# Mutating a minibinder against a CENP-V/GFA domain protein

The target is a CENP-V/GFA domain-containing protein from Sphingomonadaceae.

Target sequence: MIEGGCNCGAVRYRAEGNPIVVAQCHCTNCRRQSGSAFSVNLLFKGAAVSQDGELSVYEDRDTFSGNAVLRKFCGRCGSPVFSEPTDGKGLLIVKAGTLDDPASFVPTVSVWTSTALPWVVLPEGQYAFEKNA

Starting binder: GSAELQREFTRILKQEYEEFEEDGGSVDDPDEFMVFIALVMLAVDEYREELEERGEYDEEEFEAVFRAVFQKKAQEFLREAEERRRQ

Modelled complex:
């Protein structure tokens, strides 16, 4: 059982099992959405994740695919908690910074490293996908 | 461990995705790309489990299993992208 929540405690979530993949994303949208040099994302089946408390939603339509992504955050403290694609695939992206115990979830891939900040060092043994905007 | 297995999956994924790009394929949205990666990894696990249930899975053939699953998922992705373009 993997647990997490926002900074103020108004939103709590639980995920069953392990994440399908743990990824860093260095695209500009992820930097802005995370307020960090890059995002760290745990991908789960949405059905494996349950929550208490309400999340505020920003419907992000600035996407290459044309499918909106629901950026879910705590309306009280601002913590970004989930991103939920609207592509019908049933996956949920959990922001690693909101996990209670994030240390064991080491990213194995980085995507959009073409826009990574020049002072960011990628972990050794990680597989990187450059992808240009 | 679990992290070691995940790294092996992502290593093979990178090799297969590079071939997909060489053939003219692409996944152009960062969130969609992470979803694509996750869907491939789920499908690989499902196919492996099916082969194990039939006694047909050999761990030394893991890369071949991954490649077959990736190619199927990549074709599905291209068909879905083409259908969206027509609408």
């Amino acid at each position: 059982m993997i647990e997490g929540g926002c900074n103020c405690g108004a939103v709590r979530y639980r995920a069953e099992g392990n994440p399908i993949v743990v990824a860093q994303c260095h695209c500009t949208n992820c930097r802005r959405q995370s307020g960090s040099a890059f995002s760290v994302n745990l991908l789960f089946k949405g059905a494996a994740v349950s929550q208490d408390g309400e999340l505020s939603v920003y419907e992000d339509r600035d996407t290459f695919s044309g499918n909106a992504v629901l950026r879910k955050f705590c309306g009280r403290c601002g913590s970004p908690v989930f991103s939920e694609p609207t592509d019908g695939k049933g996956l949920l992206i959990v922001k690693a910074g909101t996990l209670d115990d994030p240390a064991s979830f080491v990213p194995t891939v980085s995507v959009w490293t073409s826009t990574a900040l020049p002072w960011v060092v990628l972990p050794e043994g990680q597989y990187a996908f450059e992808k240009n905007a | 461990g679990s992290a070691e297995l995940q790294r092996e999956f992502t290593r093979i994924l990178k090799q297969e995705y590079e071939e997909f790009e060489e053939d003219g394929g692409s996944v152009d949205d960062p969130d969609e790309f992470m979803v694509f990666i996750a869907l491939v990894m789920l499908a690989v696990d499902e196919y492996r489990e099916e082969l194990e249930e039939r006694g047909e899975y050999d761990e030394e053939e893991f890369e071949a299993v991954f490649r077959a699953v990736f190619q199927k998922k990549a074709q599905e992705f291209l068909r879905e992208a083409e259908e969206r373009r027509r609408q």

All structures here are computer models, so every effect on binding is a prediction rather than a measurement.

## 1. What if the binder takes E to K at position 21 and P to R at position 30?

Prediction: Computed binding goes down, so the starting design remains the running best. R30 keeps proline's contacts with target C27 and W112 and adds a hydrogen bond to the target's D62 backbone. But K21 gives up a salt bridge to target K131, which also loses its hydrogen bonds to binder Y17, S26 and V27. That loss may outweigh the gain.

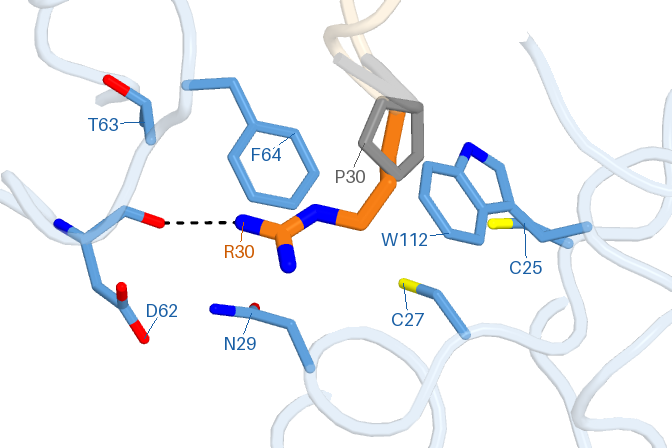
P to R at position 30 near target C27, D62 and W112, with the old side chain gray, the new one orange and target residues blue. In every panel, a dashed line is a polar contact in that particular model; the discussion ignores those that don't recur across predictions.

## 2. How about R to M at position 7 and A to E at position 38?

Prediction: The pair is predicted to be severely damaging, with no reliable bound structure. R7 rested against target T108, and A38, in the second helix, against target I20 and L43. A charged glutamate probably fits poorly among those hydrophobic side chains.

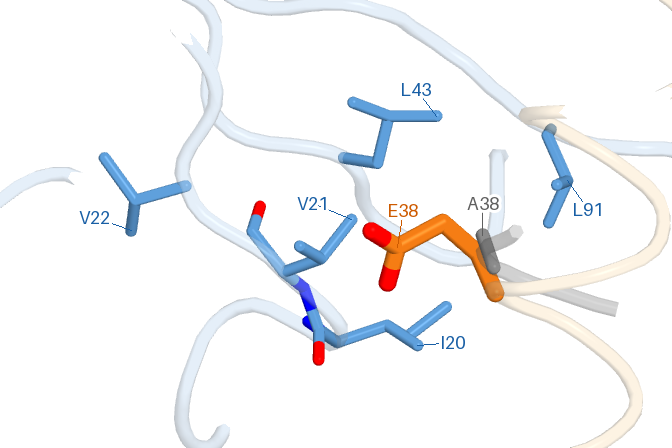
A to E at position 38, overlaid on the earlier design's pose near target I20 and L43.

## 3. What comes of E to K at position 32 and V to I at position 35?

Prediction: The variant is predicted to bind more weakly. Position 32 only grazes the target with either residue. I35 keeps valine's contacts with target P85 and L91 but trades K89 for G88, so the extra bulk may sit awkwardly.

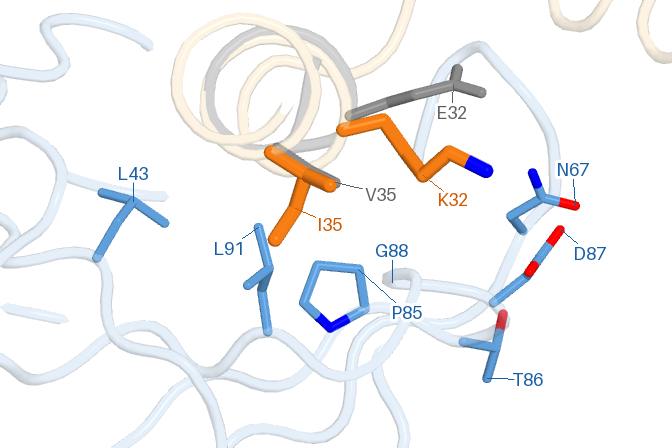
V to I at position 35 and E to K at position 32, near target N67, P85, G88 and L91.

## 4. What happens with D to E at position 28 and E to R at position 80?

Prediction: The predicted effect is neutral, and neither mutation is kept. In the binder's loop, E28 still touches target F64 but loses aspartate's salt bridge to K131. R80 replaces a salt bridge to target K89 with neighboring positive charges. New hydrogen bonds from binder D29 to target S65 may compensate.

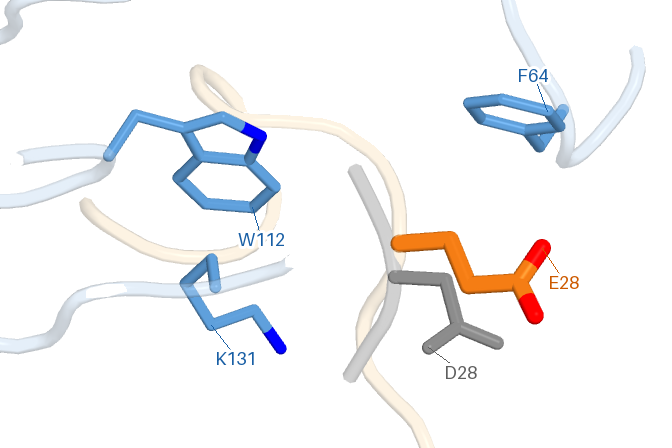
D to E at position 28, near target F64 and K131.

## 5. What about Q to R at position 6 with D to E at position 28?

Prediction: Computed binding holds about level, leaving the running best unchanged. Q6 touched target T108 and hydrogen-bonded to the I20 backbone, whereas R6 merely brushes target P19. E28 again loses its salt bridge while binder D29 gains bonds to target S65, suggesting an adaptable loop.

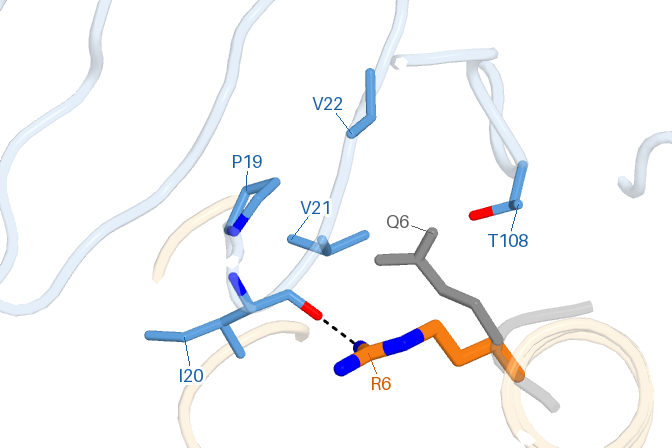
Q to R at position 6, near target P19, I20 and T108.

## 6. How do F to Y at position 33 and M to F at position 34 fare?

Prediction: The predicted effect is strongly negative, and the complex cannot be modeled with confidence. F33 nestled among target V111, W112, F129 and K131, and M34 among target A23, C25, N41 and L43. An added hydroxyl, or a rigid ring replacing flexible methionine, could disrupt this close fit.

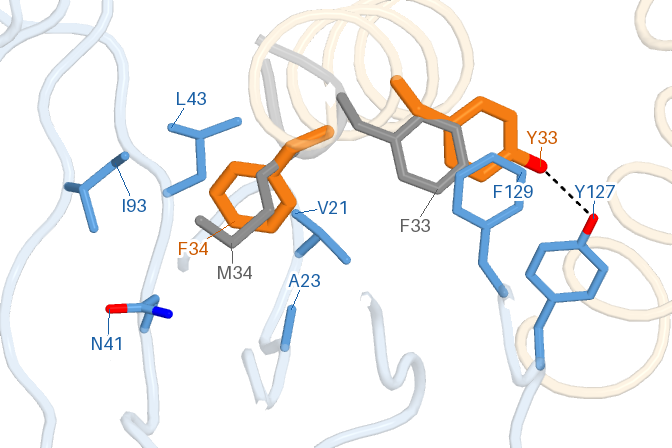
M to F at position 34 and F to Y at position 33, near target A23, N41, L43 and F129.

## 7. What follows from R to F at position 11 and V to W at position 35?

Prediction: Computed binding goes down sharply. F11 touches target Y127, as arginine did. W35 stays against target P85 and L91 but swaps K89 for D87. Crowding at 35 is plausible, though these modest contact changes do not explain so large a drop.

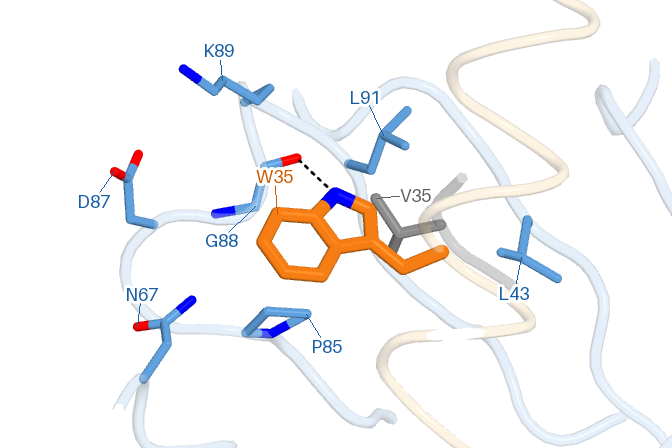
V to W at position 35, near target P85, D87, K89 and L91.

## 8. What if we pair Y to W at position 17 with A to E at position 38?

Prediction: These mutations are predicted to be highly deleterious, leaving no dependable binding mode. Y17 had touched target F129 and hydrogen-bonded to K131. Both variants carrying E38 lose a credible pose, which points toward charge beside target I20 and L43 as the problem without isolating it.

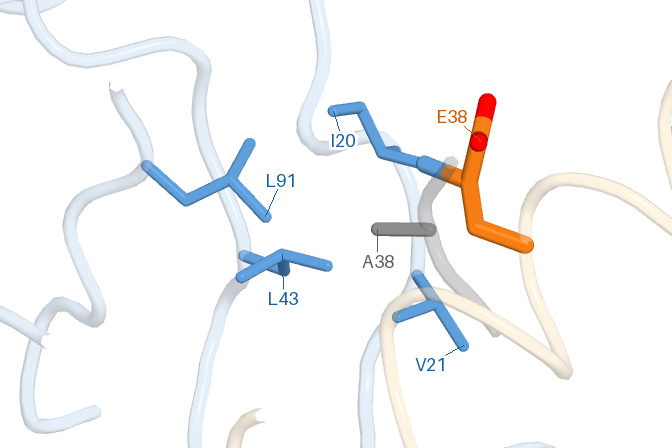
A to E at position 38, near target I20 and L43.

## 9. Where do E to Y at position 21 and D to W at position 31 lead?

Prediction: The predicted effect is negative. Y21 meets target N132, while W31 spreads across target C30, V69, R71, S83 and I93. The wider contact apparently cannot repay the lost salt bridges to target K131 and R71, or the first helix's reduced contact with target Y127 to F129.

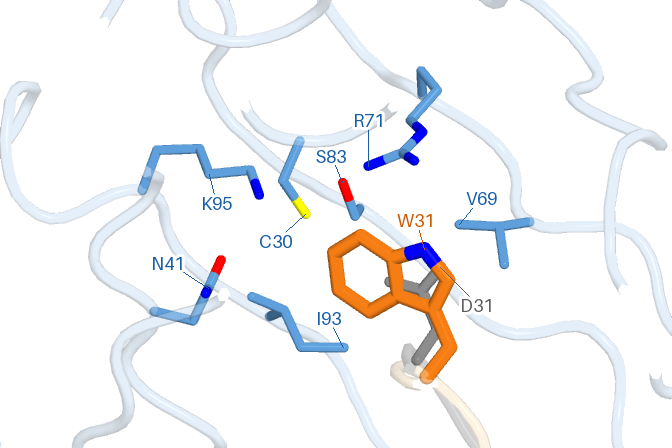
D to W at position 31, near target V69, R71 and I93.

## 10. What do L to F at position 13 and M to F at position 41 do?

Prediction: This variant is predicted to bind far more tightly and becomes the running best. The partners stay the same: target F129 for F13, and target V21 for F41. Broad, rigid rings probably cover these hydrophobic residues better, though their contributions cannot be separated. Binder Q6 also gains a hydrogen bond to the target's P19 backbone.

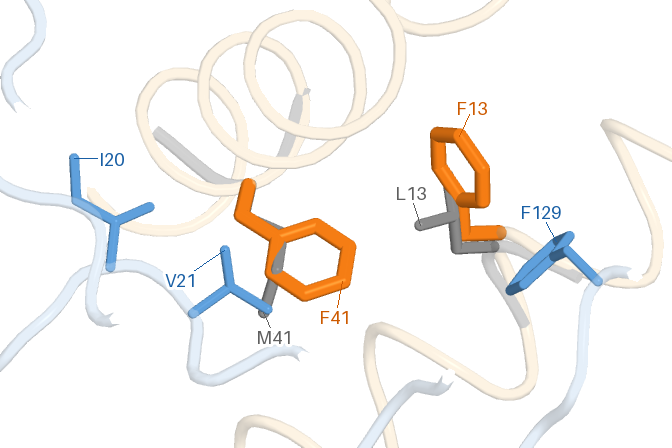
M to F at position 41 and L to F at position 13, near target V21 and F129.

## 11. How about A to Y at position 3 and V to G at position 35?

Prediction: The pair is predicted to be tolerated but is not carried forward. Alanine only skimmed target T108, whereas Y3 lies against it and V106. G35 surrenders most of valine's contact with the target. A gain at one site may offset a loss at the other.

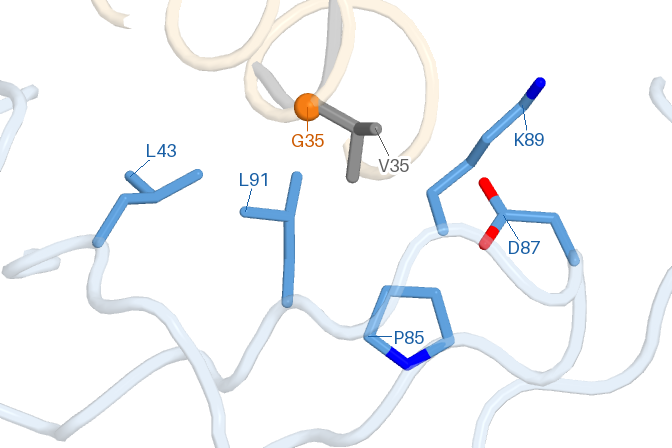
V to G at position 35, near target P85, K89 and L91.

## 12. What happens with S to A at position 2 and Y to I at position 17?

Prediction: Computed binding is little changed, and the running best stands. Position 2 has no stable target contact either way, and I17 loses tyrosine's hold on target F129 and K131. The binder shifts, and its D23 finds a possibly compensating salt bridge with target K89.

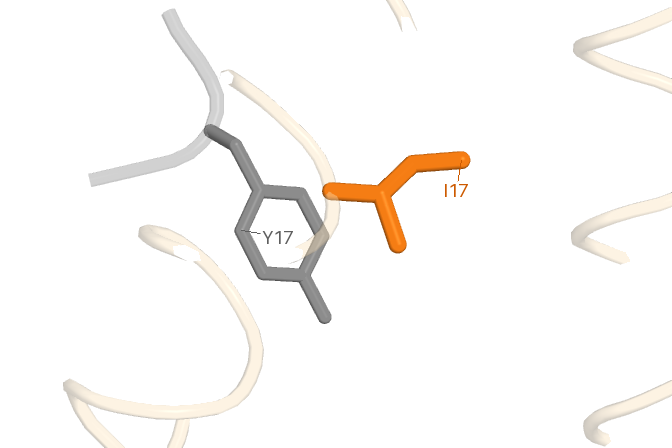
Y to I at position 17, with the old binder overlaid on the new pose and no target residue close enough to draw.

## 13. What comes of D to H at position 29 and F to L at position 41?

Prediction: Computed binding goes down. H29 moves aspartate's hydrogen bond from the target's F64 backbone to that of D62 and touches T63 and F64. L41 leaves target V21 for I20. This fits a preference for a ring at 41, although histidine may share responsibility.

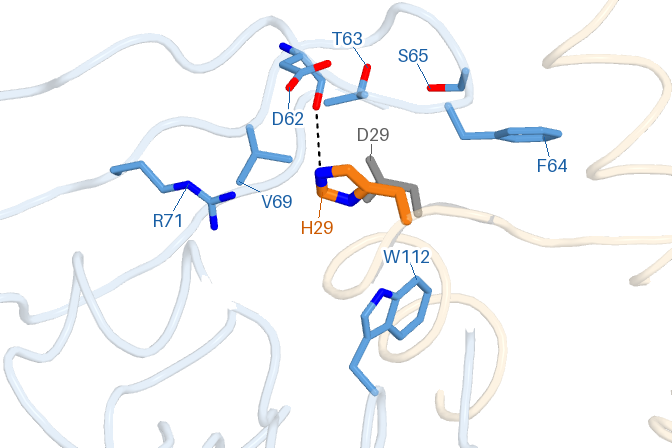
D to H at position 29, near target D62, T63 and F64.

## 14. What about D to Y at position 31 and E to V at position 46?

Prediction: Weaker binding is predicted, with a shifted pose. V46 loses a faint contact with target K45. Y31 covers the patch tryptophan reached and hydrogen-bonds to target R71 and K95, but cannot form aspartate's salt bridge. Both aromatic variants suggest that charge matters more here than contact area.

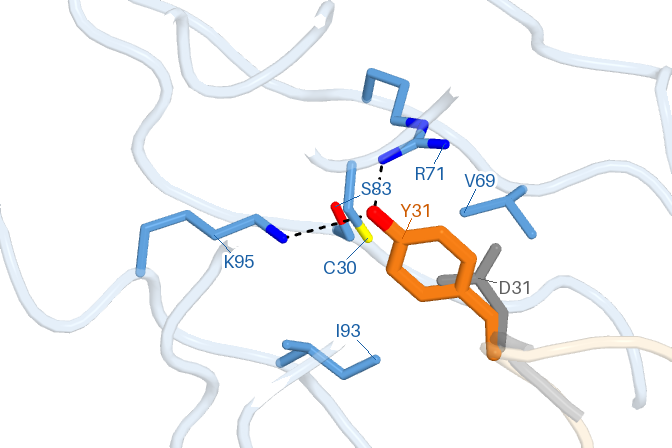
D to Y at position 31, near target V69, R71 and K95.

## 15. How do A to L at position 3 and T to A at position 10 fare?

Prediction: The pair is predicted to be beneficial and joins F13 and F41 in a new running best. L3 reaches target V106, a hydrophobic contact alanine lacked. A10 keeps threonine's contact with target Y127 but lets go of V109. Alanine also favors helices, so either mutation could contribute.

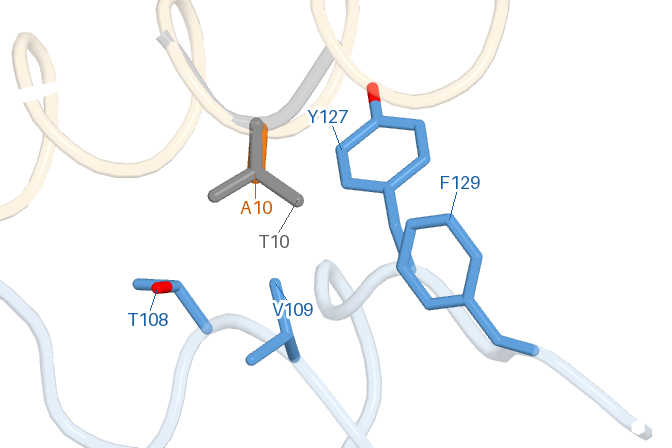
T to A at position 10, near target V109 and Y127.

## 16. What follows from F to E at position 13 and K to P at position 14?

Prediction: Computed binding goes down steeply, and the binder repositions. E13 loses the ring's contact with target F129. P14 loses lysine's contacts with target Y127 and F129 and its hydrogen bond to the A128 backbone. Proline probably also distorts the first helix.

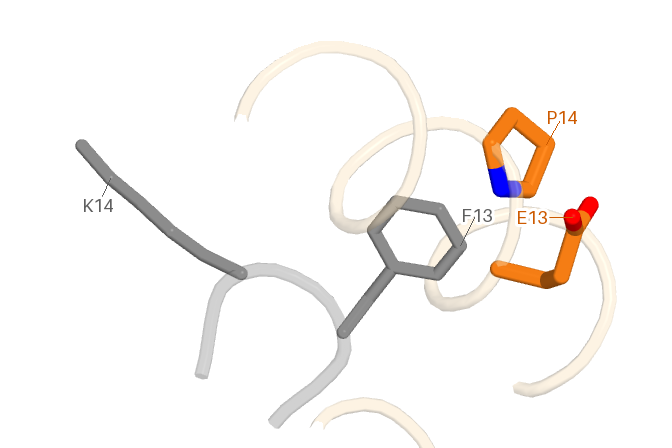
K to P at position 14 and F to E at position 13, with the old binder overlaid on the new pose and no target residue close enough to draw.

## 17. What do E to K at position 22 and Y to L at position 47 do?

Prediction: The variant is predicted to bind more weakly. Neither position steadily touches the target before or after, so direct contacts offer no explanation. The pose nevertheless shifts, parting binder L3 from target V106 and binder A10 from target Y127.

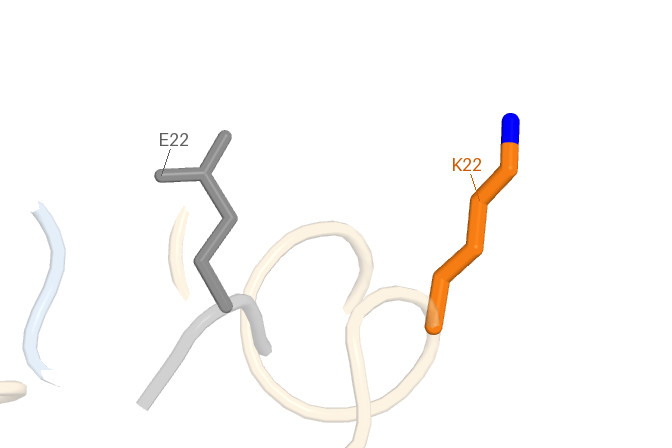
E to K at position 22, with the old binder overlaid on the new pose and no target residue close enough to draw.

## 18. Where do A to R at position 10 and I to K at position 37 lead?

Prediction: The predicted effect is heavily negative, with no trustworthy docking position. A10 sat against target Y127, and I37 against target V21. Long, charged side chains are likely hard to accommodate at these nonpolar contacts.

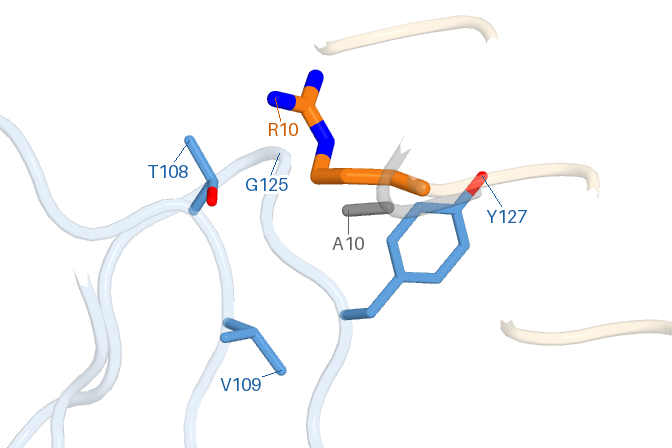
A to R at position 10, near target V109 and Y127.

## What this target wants from a binder

The best design overall is variant 15, carrying L3, A10, F13 and F41. It has a confidently modeled interface and is predicted to bind far more tightly than the start.

Final binder: GSLELQREFARIFKQEYEEFEEDGGSVDDPDEFMVFIALVFLAVDEYREELEERGEYDEEEFEAVFRAVFQKKAQEFLREAEERRRQ

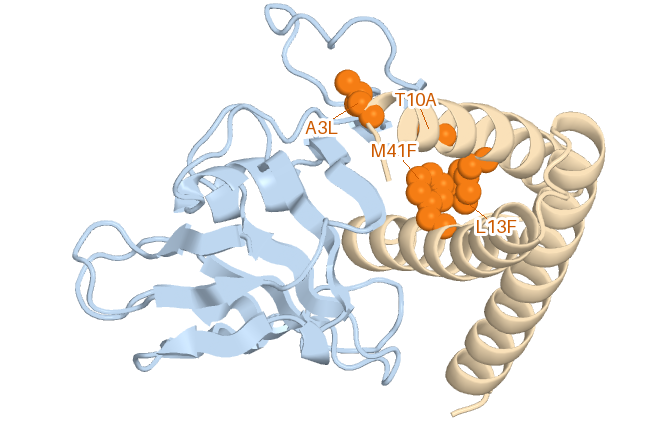
The whole final complex, with the target pale blue, the binder pale orange and side chains that differ from the start as orange spheres.

The predictions favor hydrophobic coverage of the target's strands. On the binder's first helix, that means F13 against target F129 and a small A10 beside Y127, with L3 reaching the target's loop residue V106. On the second helix, it means F33 against target V111, W112 and F129, flexible M34 by A23 and L43, I37 and F41 over V21, and a small A38 beside I20.

Around this core, the models favor keeping binder D31 paired with target R71, and K14 bonded to the target's A128 backbone. Binder positions 6, 28 and 80 appear more forgiving.

The predictions argue against charge at binder positions 10, 13, 37 and 38, proline at 14, aromatics at 31 and extra bulk at 35. Because mutations came in pairs, each single-position preference remains an inference.